# Fitting a nanobody to the helices of a HAD-family hydrolase

Our starting design is a nanobody modelled against the largely helical surface of a HAD-IA family hydrolase from a Chloroflexota bacterium. Every structure and outcome here is a computed prediction, with no experiment behind it.

Target: MPSVMIKAILFDLDDTLFSLSGCEAEALRRTLGSVGLLESLPADFVQRYAAISSGYWLAKAADDDTRATRAHIIESSWRDFLARFDLDASRALELAEAFWAAFCASSALNPGAREVVENLAGQYRLGMVTNGYSDSQRGRLAAAGWSDRFDPLLISEEAGVAKPDPRIFQMALERLDLGAADVLYVGDSLSHDREGCLRAGIRFCHYCPDPAPATGAPKCYYRIRNLLDLEGLLRELA

Starting nanobody: QVQLVETGGGLVQPGGSLRLSCTASGFTSNILGMTWYRQAPGKQRELVAVIVGEDGWTNYTDSVRGRFTISRDNTKNMVYLQMNSLKPEDTAVYYCNVGILESWGQGTQVTVSS

Co-folded model of the target and the binder:
């Protein structure tokens, strides 16, 4: 690998710095607890909601259903969830509204995320390239105390283009006024982050906390299992 | 049809206070989630404060914590944002929104300058 000093670090948001399932769980517990329904649900209700919700999100990704707005997906997920547990499904819209408000204010971080970001902020320019909605991405960053931590902050809904399309990475490089060799991207997704970085010529560090992946996993430039290992990696690259 | 109207903005000196109001109408159910957002010139709209649930749980962006207070009056379908110790960086158009709505009102301008 060429030895070029890293000047900026770009992070993914979900399942890199933030736990998506943790944020969903926080929002579900806040919403259901606020209306006294939490104690009537089985221990696996978070997973049950996630299974229902993922079905609607997958249908949207397959896309030509004009009824598949974000509002429709979330309300339908709540309607199906309430019906599955014999709860009053006529409350779906109000609970969806509360859920989304709570989710946009959730700040469940992955282990080591706060520490690594705070430790690196004085040494490197920190930016973010993330696929998602403006309100949830910016809201959760704000809830974590990071409203102004990441510059550039590229969110796919705002940018009009999403990972793995290299254009969103190119926009980040332009705002940094840096070349691709000056930047390390840290993310969890091989299909979005690694593929996008490959297309944009950016060095990719795969955050993968699970044990060694099954046979056939693609090779990456760098791999860390712990976000705090990033500091050691960066010292080696200096 | 759901309508959200923001009022209470204005010009104020640093250190001053304003109280914003959000009137919500056209809802057929209880409003369990309300947020205040702001959009400064040249920036994206960002979350400022949220109030959720019948118990009135609140959260805030870090830059306003301790200075701003979100509250509501369910009997009037009103949500408020009390803004104290205002700073020039609080200058923005302020919007309220209900949970998952993707349409926005006109907002109310807050300008903090000497």
């Amino acid at each position: 690998m060429p030895s070029v000093m890293i000047k900026a670090i770009l992070f993914d948001l979900d399942d890199t710095l933030f736990s998506l399932s943790g944020c969903e769980a926080e929002a579900l517990r806040r919403t259901l607890g606020s209306v006294g329904l939490l104690e009537s649900l089985p221990a696996d209700f978070v997973q049950r909601y996630a299974a229902i919700s993922s079905g609607y999100w997958l249908a949207k990704a397959a896309d030509d259903d004009t009824r598949a707005t974000r509002a429709h997906i979330i309300e339908s997920s709540w309607r199906d969830f309430l019906a599955r547990f014999d709860l009053d499904a006529s409350r779906a819209l109000e609970l969806a509204e509360a859920f989304w408000a709570a989710f946009c204010a959730s700040s469940a971080l992955n282990p080591g995320a706060r520490e690594v970001v705070e430790n690196l902020a004085g040494q490197y320019r920190l930016g973010m390239v993330t696929n998602g909605y403006s309100d949830s991405q910016r809201g959760r960053l704000a809830a974590a105390g990071w409203s102004d931590r990441f510059d550039p902050l590229l969110i796919s809904e705002e940018a009009g283009v999403a990972k793995p399309d290299p254009r969103i990475f190119q926009m980040a490089l332009e705002r940094l006024d840096l070349g691709a060799a000056d930047v390390l991207y840290v993310g969890d997704s091989l299909s979005h982050d690694r593929e996008g970085c490959l297309r944009a010529g950016i060095r990719f560090c795969h955050y993968c906390p699970d044990p060694a992946p099954a046979t056939g996993a693609p090779k990456c430039y760098y791999r860390i299992r712990n976000l705090l290992d990033l500091e050691g990696l960066l010292r080696e690259l200096a | 049809q759901v309508q959200l109207v923001e009022t209470g903005g204005g010009l104020v000196q640093p250190g001053g206070s304003l109280r914003l109001s959000c009137t919500a109408s056209g809802f057929t159910s209880n409003i369990l989630g309300m947020t205040w957002y702001r959009q400064a010139p040249g920036k994206q709209r960002e979350l400022v404060a949220v109030i959720v649930g019948e118990d009135g749980w609140t959260n805030y962006t870090d830059s306003v914590r301790g200075r701003f207070t979100i509250s509501r009056d369910n009997t009037k379908n009103m949500v408020y944002l009390q803004m104290n110790s205002l700073k020039p960086e609080d200058t923005a158009v302020y919007y309220c929104n209900v949970g998952i709505l993707e349409s926005w009102g006109q907002g109310t301008q807050v300008t903090v300058s000497s």

Residues are numbered sequentially along each chain, not by an antibody scheme. The nanobody's three binding loops, CDR1 to CDR3, all meet the target's helix running from Leu93 to Ala105. CDR2 also reaches the target's Arg30, Ser34 and Val35, and CDR3 its Arg70, Ala71 and Ile74. The framework extends the interface toward the target's Arg138, Ser147 and Glu158.

Each mutant carries one mutation and is compared with the parent sequence, the best design so far.

## The CDR1 and CDR2 side

We begin with alanine in place of Leu32, a CDR1 residue that rests against the target's Glu94. In summary, the prediction is a large setback. The nanobody no longer settles into a reliable pose, perhaps because a methyl group cannot fill the space that leucine occupies.

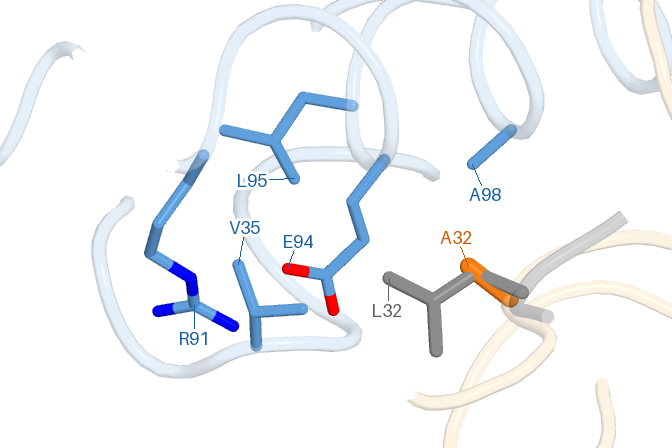
Alanine in place of Leu32, near the target's Val35, Glu94 and Ala98, with the old side chain in gray, the new one in orange and target residues in blue. Dashes in these pictures mark polar contacts in a single prediction; the discussion ignores those that don't recur across predictions.

Next comes lysine in place of Leu32, again at the contact with the target's Glu94. Predicted binding after this mutation is reduced, and the placement is uncertain. Lysine could in principle pair with the glutamate, but leucine's branched, nonpolar shape seems to matter more.

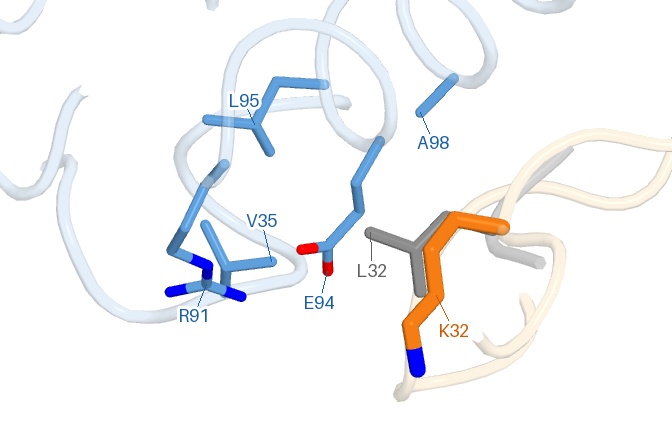
Lysine in place of Leu32, with the target's Val35, Arg91 and Glu94.

One position along, we put histidine in place of Gly33, which only brushes the target's Glu97, Ala98 and Ala101. Should this mutation be adopted, the target is expected to be held far more weakly. No convincing pose emerges. So close to the helix, there is probably too little room for a ring.

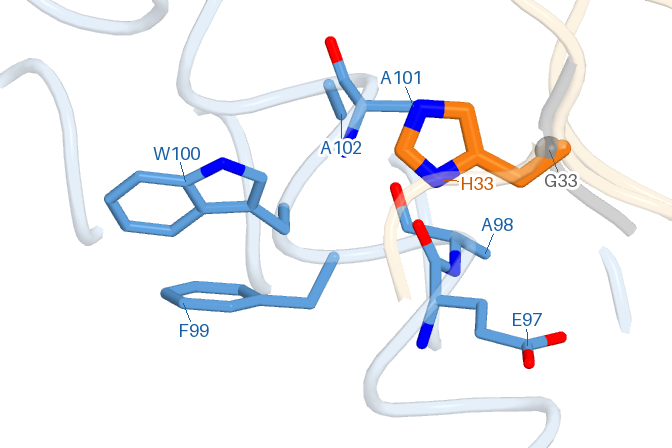
Histidine in place of Gly33, laid onto the parent's pose beside the target's Glu97, Ala98 and Ala101.

In CDR2, we try arginine in place of Glu54, which lies against the target's Val35. The computed result is a neutral change. Arginine finds no lasting partner, while nearby contacts shuffle: the nanobody's Leu32 gains the target's Val35 and Ala98, and its Val52 leaves Arg30 and Ala98. Tolerance of a charge reversal suggests that position 54 contributes little.

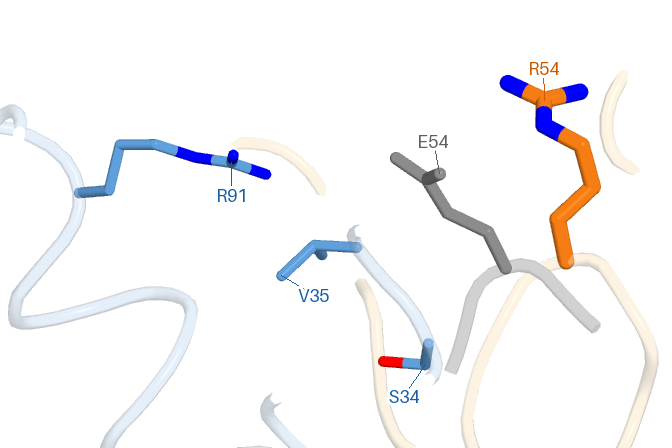
Arginine in place of Glu54, with the target's Ser34, Val35 and Arg91.

Back in CDR1, the mutation is arginine in place of Leu32, the neighbor of the target's Glu94. Modelled binding is sharply reduced, with no dependable pose. As with lysine, a long, charged side chain appears to be a poor substitute for compact hydrophobic packing. The starting design remains the parent sequence.

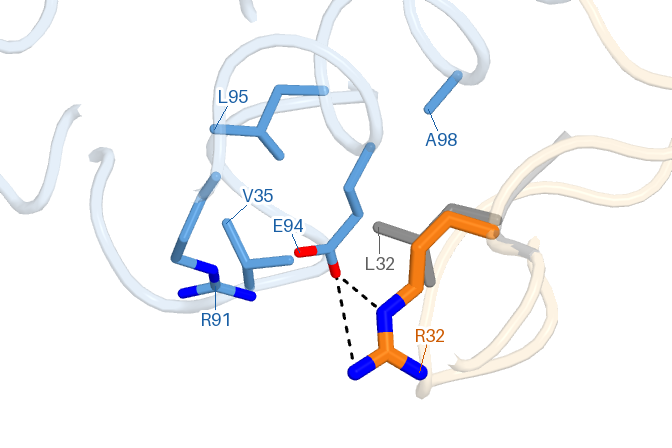
Arginine in place of Leu32, with the target's Arg91, Glu94 and Leu95.

## Around the target's Glu97

In CDR3, we put isoleucine in place of Leu101, which grazes the target's Arg70. With this mutation, the target is predicted to be held about equally tightly. Isoleucine makes only glancing contact, now with the target's Glu97. Neither isomer seems to do much at the interface, and leucine stays.

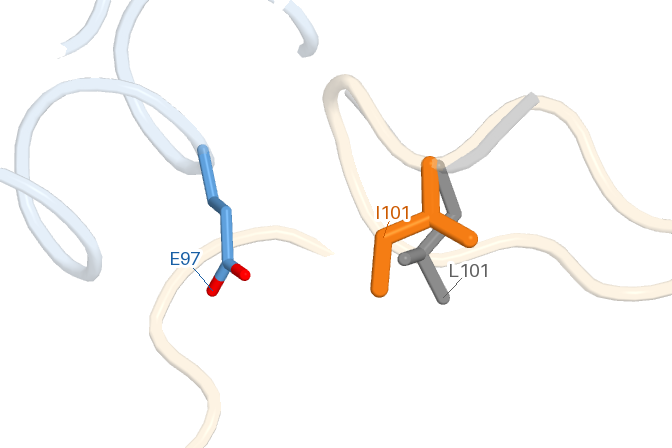
Isoleucine in place of Leu101, near the target's Glu97.

Now consider histidine in place of Ser29, a CDR1 residue that hardly reaches the target's Glu94. The prediction is a large improvement. Histidine lies against the target's Leu93, Glu94 and Glu97 and hydrogen-bonds to Glu97. The nanobody's Asn30, Leu32 and Trp57 also gain contacts, with the target's Glu94, Val35 and Ala102 respectively. The ring probably helps by offering a flat packing surface and a hydrogen-bond donor where serine falls short. This mutant becomes the parent sequence.

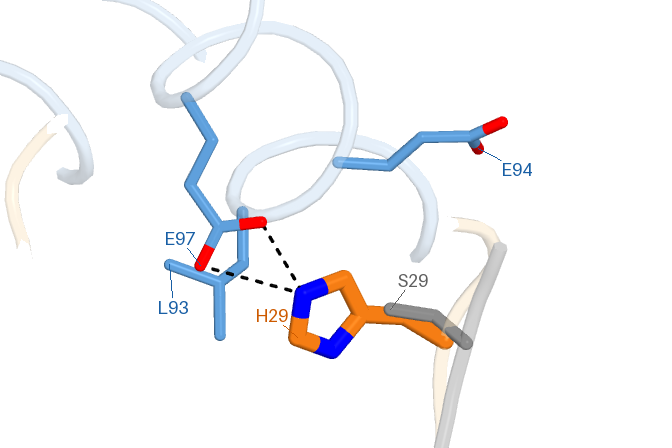
Histidine in place of Ser29, with the target's Leu93, Glu94 and Glu97.

The next mutant has lysine in place of His29, the residue now engaging the target's Leu93, Glu94 and Glu97. Predicted binding falls steeply. Lysine merely skims the target's Ser90 and Glu94, and the hydrogen bond disappears, along with the contacts Asn30, Leu32 and Trp57 had gained. Positive charge alone apparently cannot replace the ring's fit, even beside glutamates.

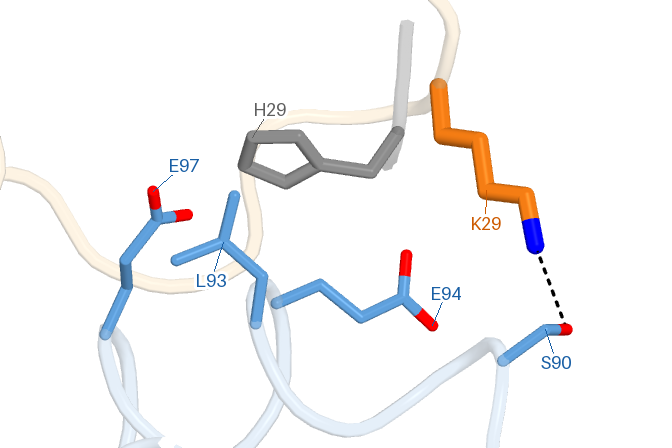
Lysine in place of His29, with the target's Ser90, Leu93, Glu94 and Glu97.

At the end of CDR1, we try serine in place of Thr35, which lightly touches the target's Ala101. Should serine be adopted, the modelled grip on the target stays much the same. The light touch persists, so threonine's methyl group looks dispensable. In the framework, Leu47 gains the target's Ala105 while Thr61 loses its hydrogen bond to Ser147. The parent sequence keeps threonine.

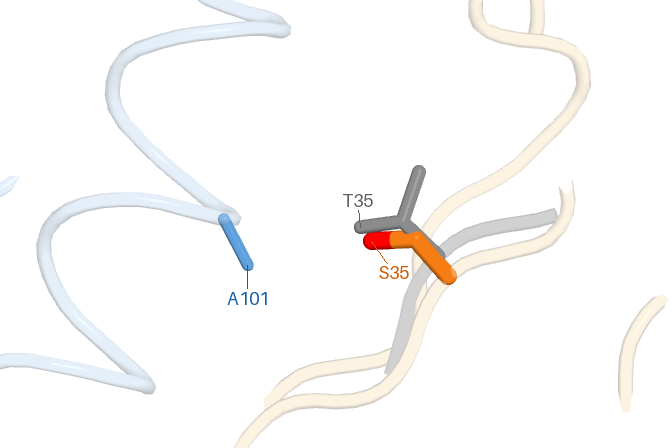
Serine in place of Thr35, beside the target's Ala101.

## CDR3 between the helices

Here we put isoleucine in place of Gly99, which sits just within reach of the target's Glu97, Trp100 and Ala101. The computed outcome is a major setback. Isoleucine does pack against the target's Ala71, Ile74, Glu97 and Trp100, but the nanobody's Asn30, Leu32 and Trp57 lose their contacts with Glu94, Val35 and Ala102. The added bulk may shift the whole nanobody, or the loop may need glycine's backbone freedom.

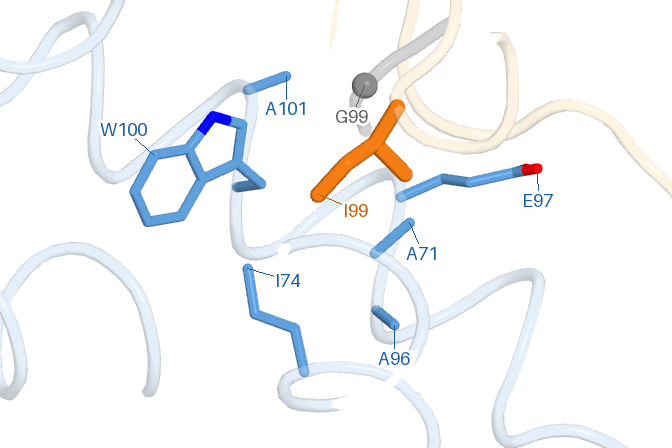
Isoleucine in place of Gly99, among the target's Ala71, Ile74, Glu97 and Trp100.

Farther along the loop comes aspartate in place of Glu102, which forms a salt bridge with the target's Arg70. Predicted binding is essentially unchanged. The shorter acid loses the bridge and has no stable contact, while CDR2 gains some packing and CDR1 loses some. The bridge may be worth little, as exposed ones often are. Glutamate is retained.

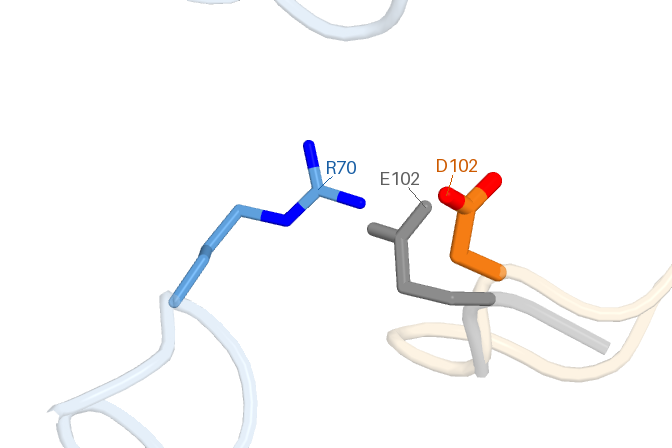
Aspartate in place of Glu102, near the target's Arg70.

Then we try tyrosine in place of Gly99, with its faint contacts to the target's Glu97, Trp100 and Ala101. With this mutation, the target is expected to be held much more weakly. Tyrosine packs broadly between the helices and hydrogen-bonds to the backbone of the target's Ala71, yet Asn30, Leu32 and Trp57 lose the same contacts as with isoleucine. A richer local interface seems to come at the cost of the overall fit, so glycine stays.

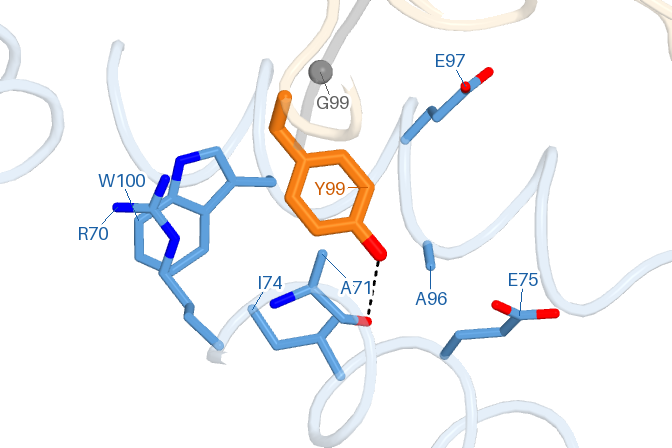
Tyrosine in place of Gly99, with the target's Ala71, Ile74, Ala96, Glu97 and Trp100.

## The loops along the target's Ala96 to Ala98

In CDR1, we put alanine in place of Gly33, which in this parent just brushes the target's Ala98. The prediction is an improvement. The new methyl group settles onto that alanine, probably filling a gap too small for histidine. Elsewhere, the nanobody's Asp62 gains a backbone hydrogen bond with the target's Ala142, while its Val52 and Ile100 lose Ala102 and Ile74. Ala33 joins His29 in the parent sequence.

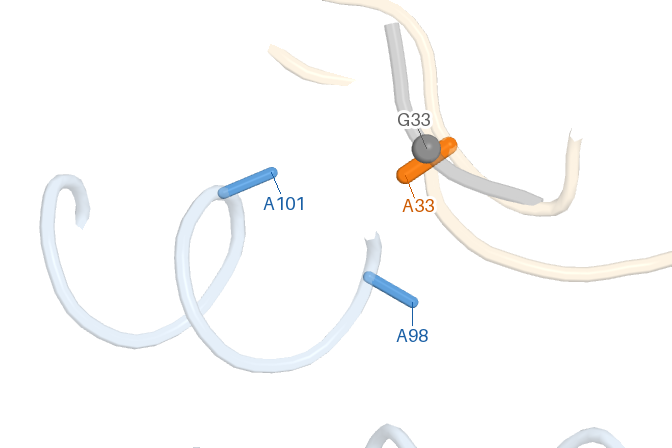
Alanine in place of Gly33, with the target's Ala98 and Ala101.

Next door is phenylalanine in place of Leu32, which now contacts the target's Val35, Glu94 and Ala98. Modelled binding is greatly reduced. The ring keeps Val35 and Glu94 but loses Ala98, and the nanobody's Asn30 leaves Glu94. With smaller, charged and aromatic replacements all faring worse, this site appears to select for leucine's shape as well as its hydrophobicity.

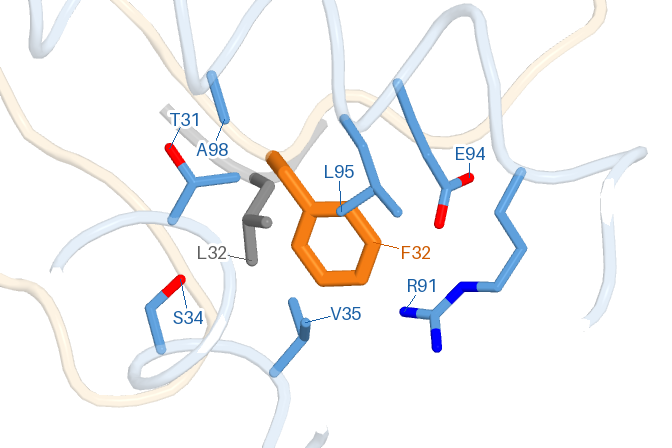
Phenylalanine in place of Leu32, with the target's Val35, Glu94 and Ala98.

In CDR3, we try leucine in place of Ile100, which rests on the target's Ala71, Glu97 and Trp100. Should leucine be adopted, the target is predicted to be held more tightly. It keeps Ala71 and Trp100, gives up Glu97 and adds Arg70, Ile74 and Ala96, while the nanobody's Val50 gains the target's Ala105. Branching farther from the backbone probably lets it sit better in this mostly nonpolar patch. The mutation is kept.

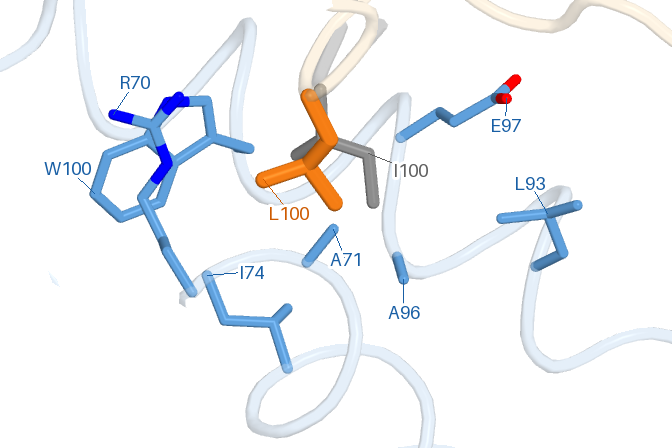
Leucine in place of Ile100, among the target's Arg70, Ala71, Ile74, Ala96 and Trp100.

## What this surface asks of a binder

The best design combines His29, Ala33 and Leu100. It has a confidently modelled interface and is predicted to bind far better than the start.

Final nanobody: QVQLVETGGGLVQPGGSLRLSCTASGFTHNILAMTWYRQAPGKQRELVAVIVGEDGWTNYTDSVRGRFTISRDNTKNMVYLQMNSLKPEDTAVYYCNVGLLESWGQGTQVTVSS

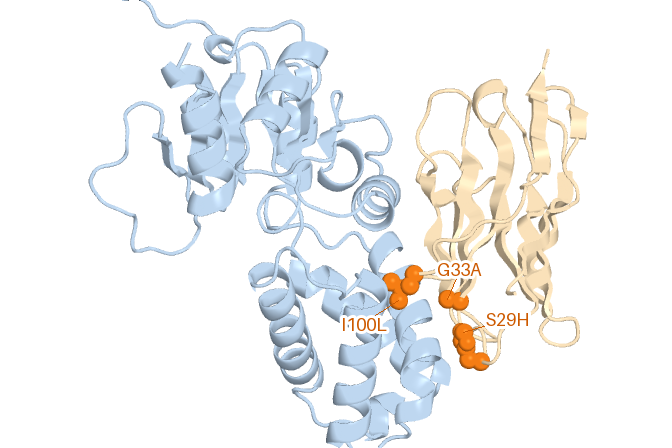
The final complex, with the target in pale blue, the nanobody in pale orange and side chains that differ from the start as orange spheres.

The predictions favor close shape matching along the target's helix from Leu93 to Ala105. In CDR1, that means histidine at 29 to pack and hydrogen-bond at the target's Glu97, leucine at 32 against its Val35 and Ala98, and a small alanine at 33, also on Ala98. In CDR3, they favor glycine at 99 and leucine at 100, set among the target's Ala71, Ile74, Ala96 and Trp100. The nanobody's Val50, Trp57, Asn59 and framework contacts complete the modelled interface, though none is mutated here.

Nanobody positions 35, 54, 101 and 102 tolerate the swaps tried, with no predicted gain. The predictions argue against bulk at 33 or 99, against replacing Leu32, and against adding long, positively charged side chains to CDR1 simply because the target has glutamates nearby.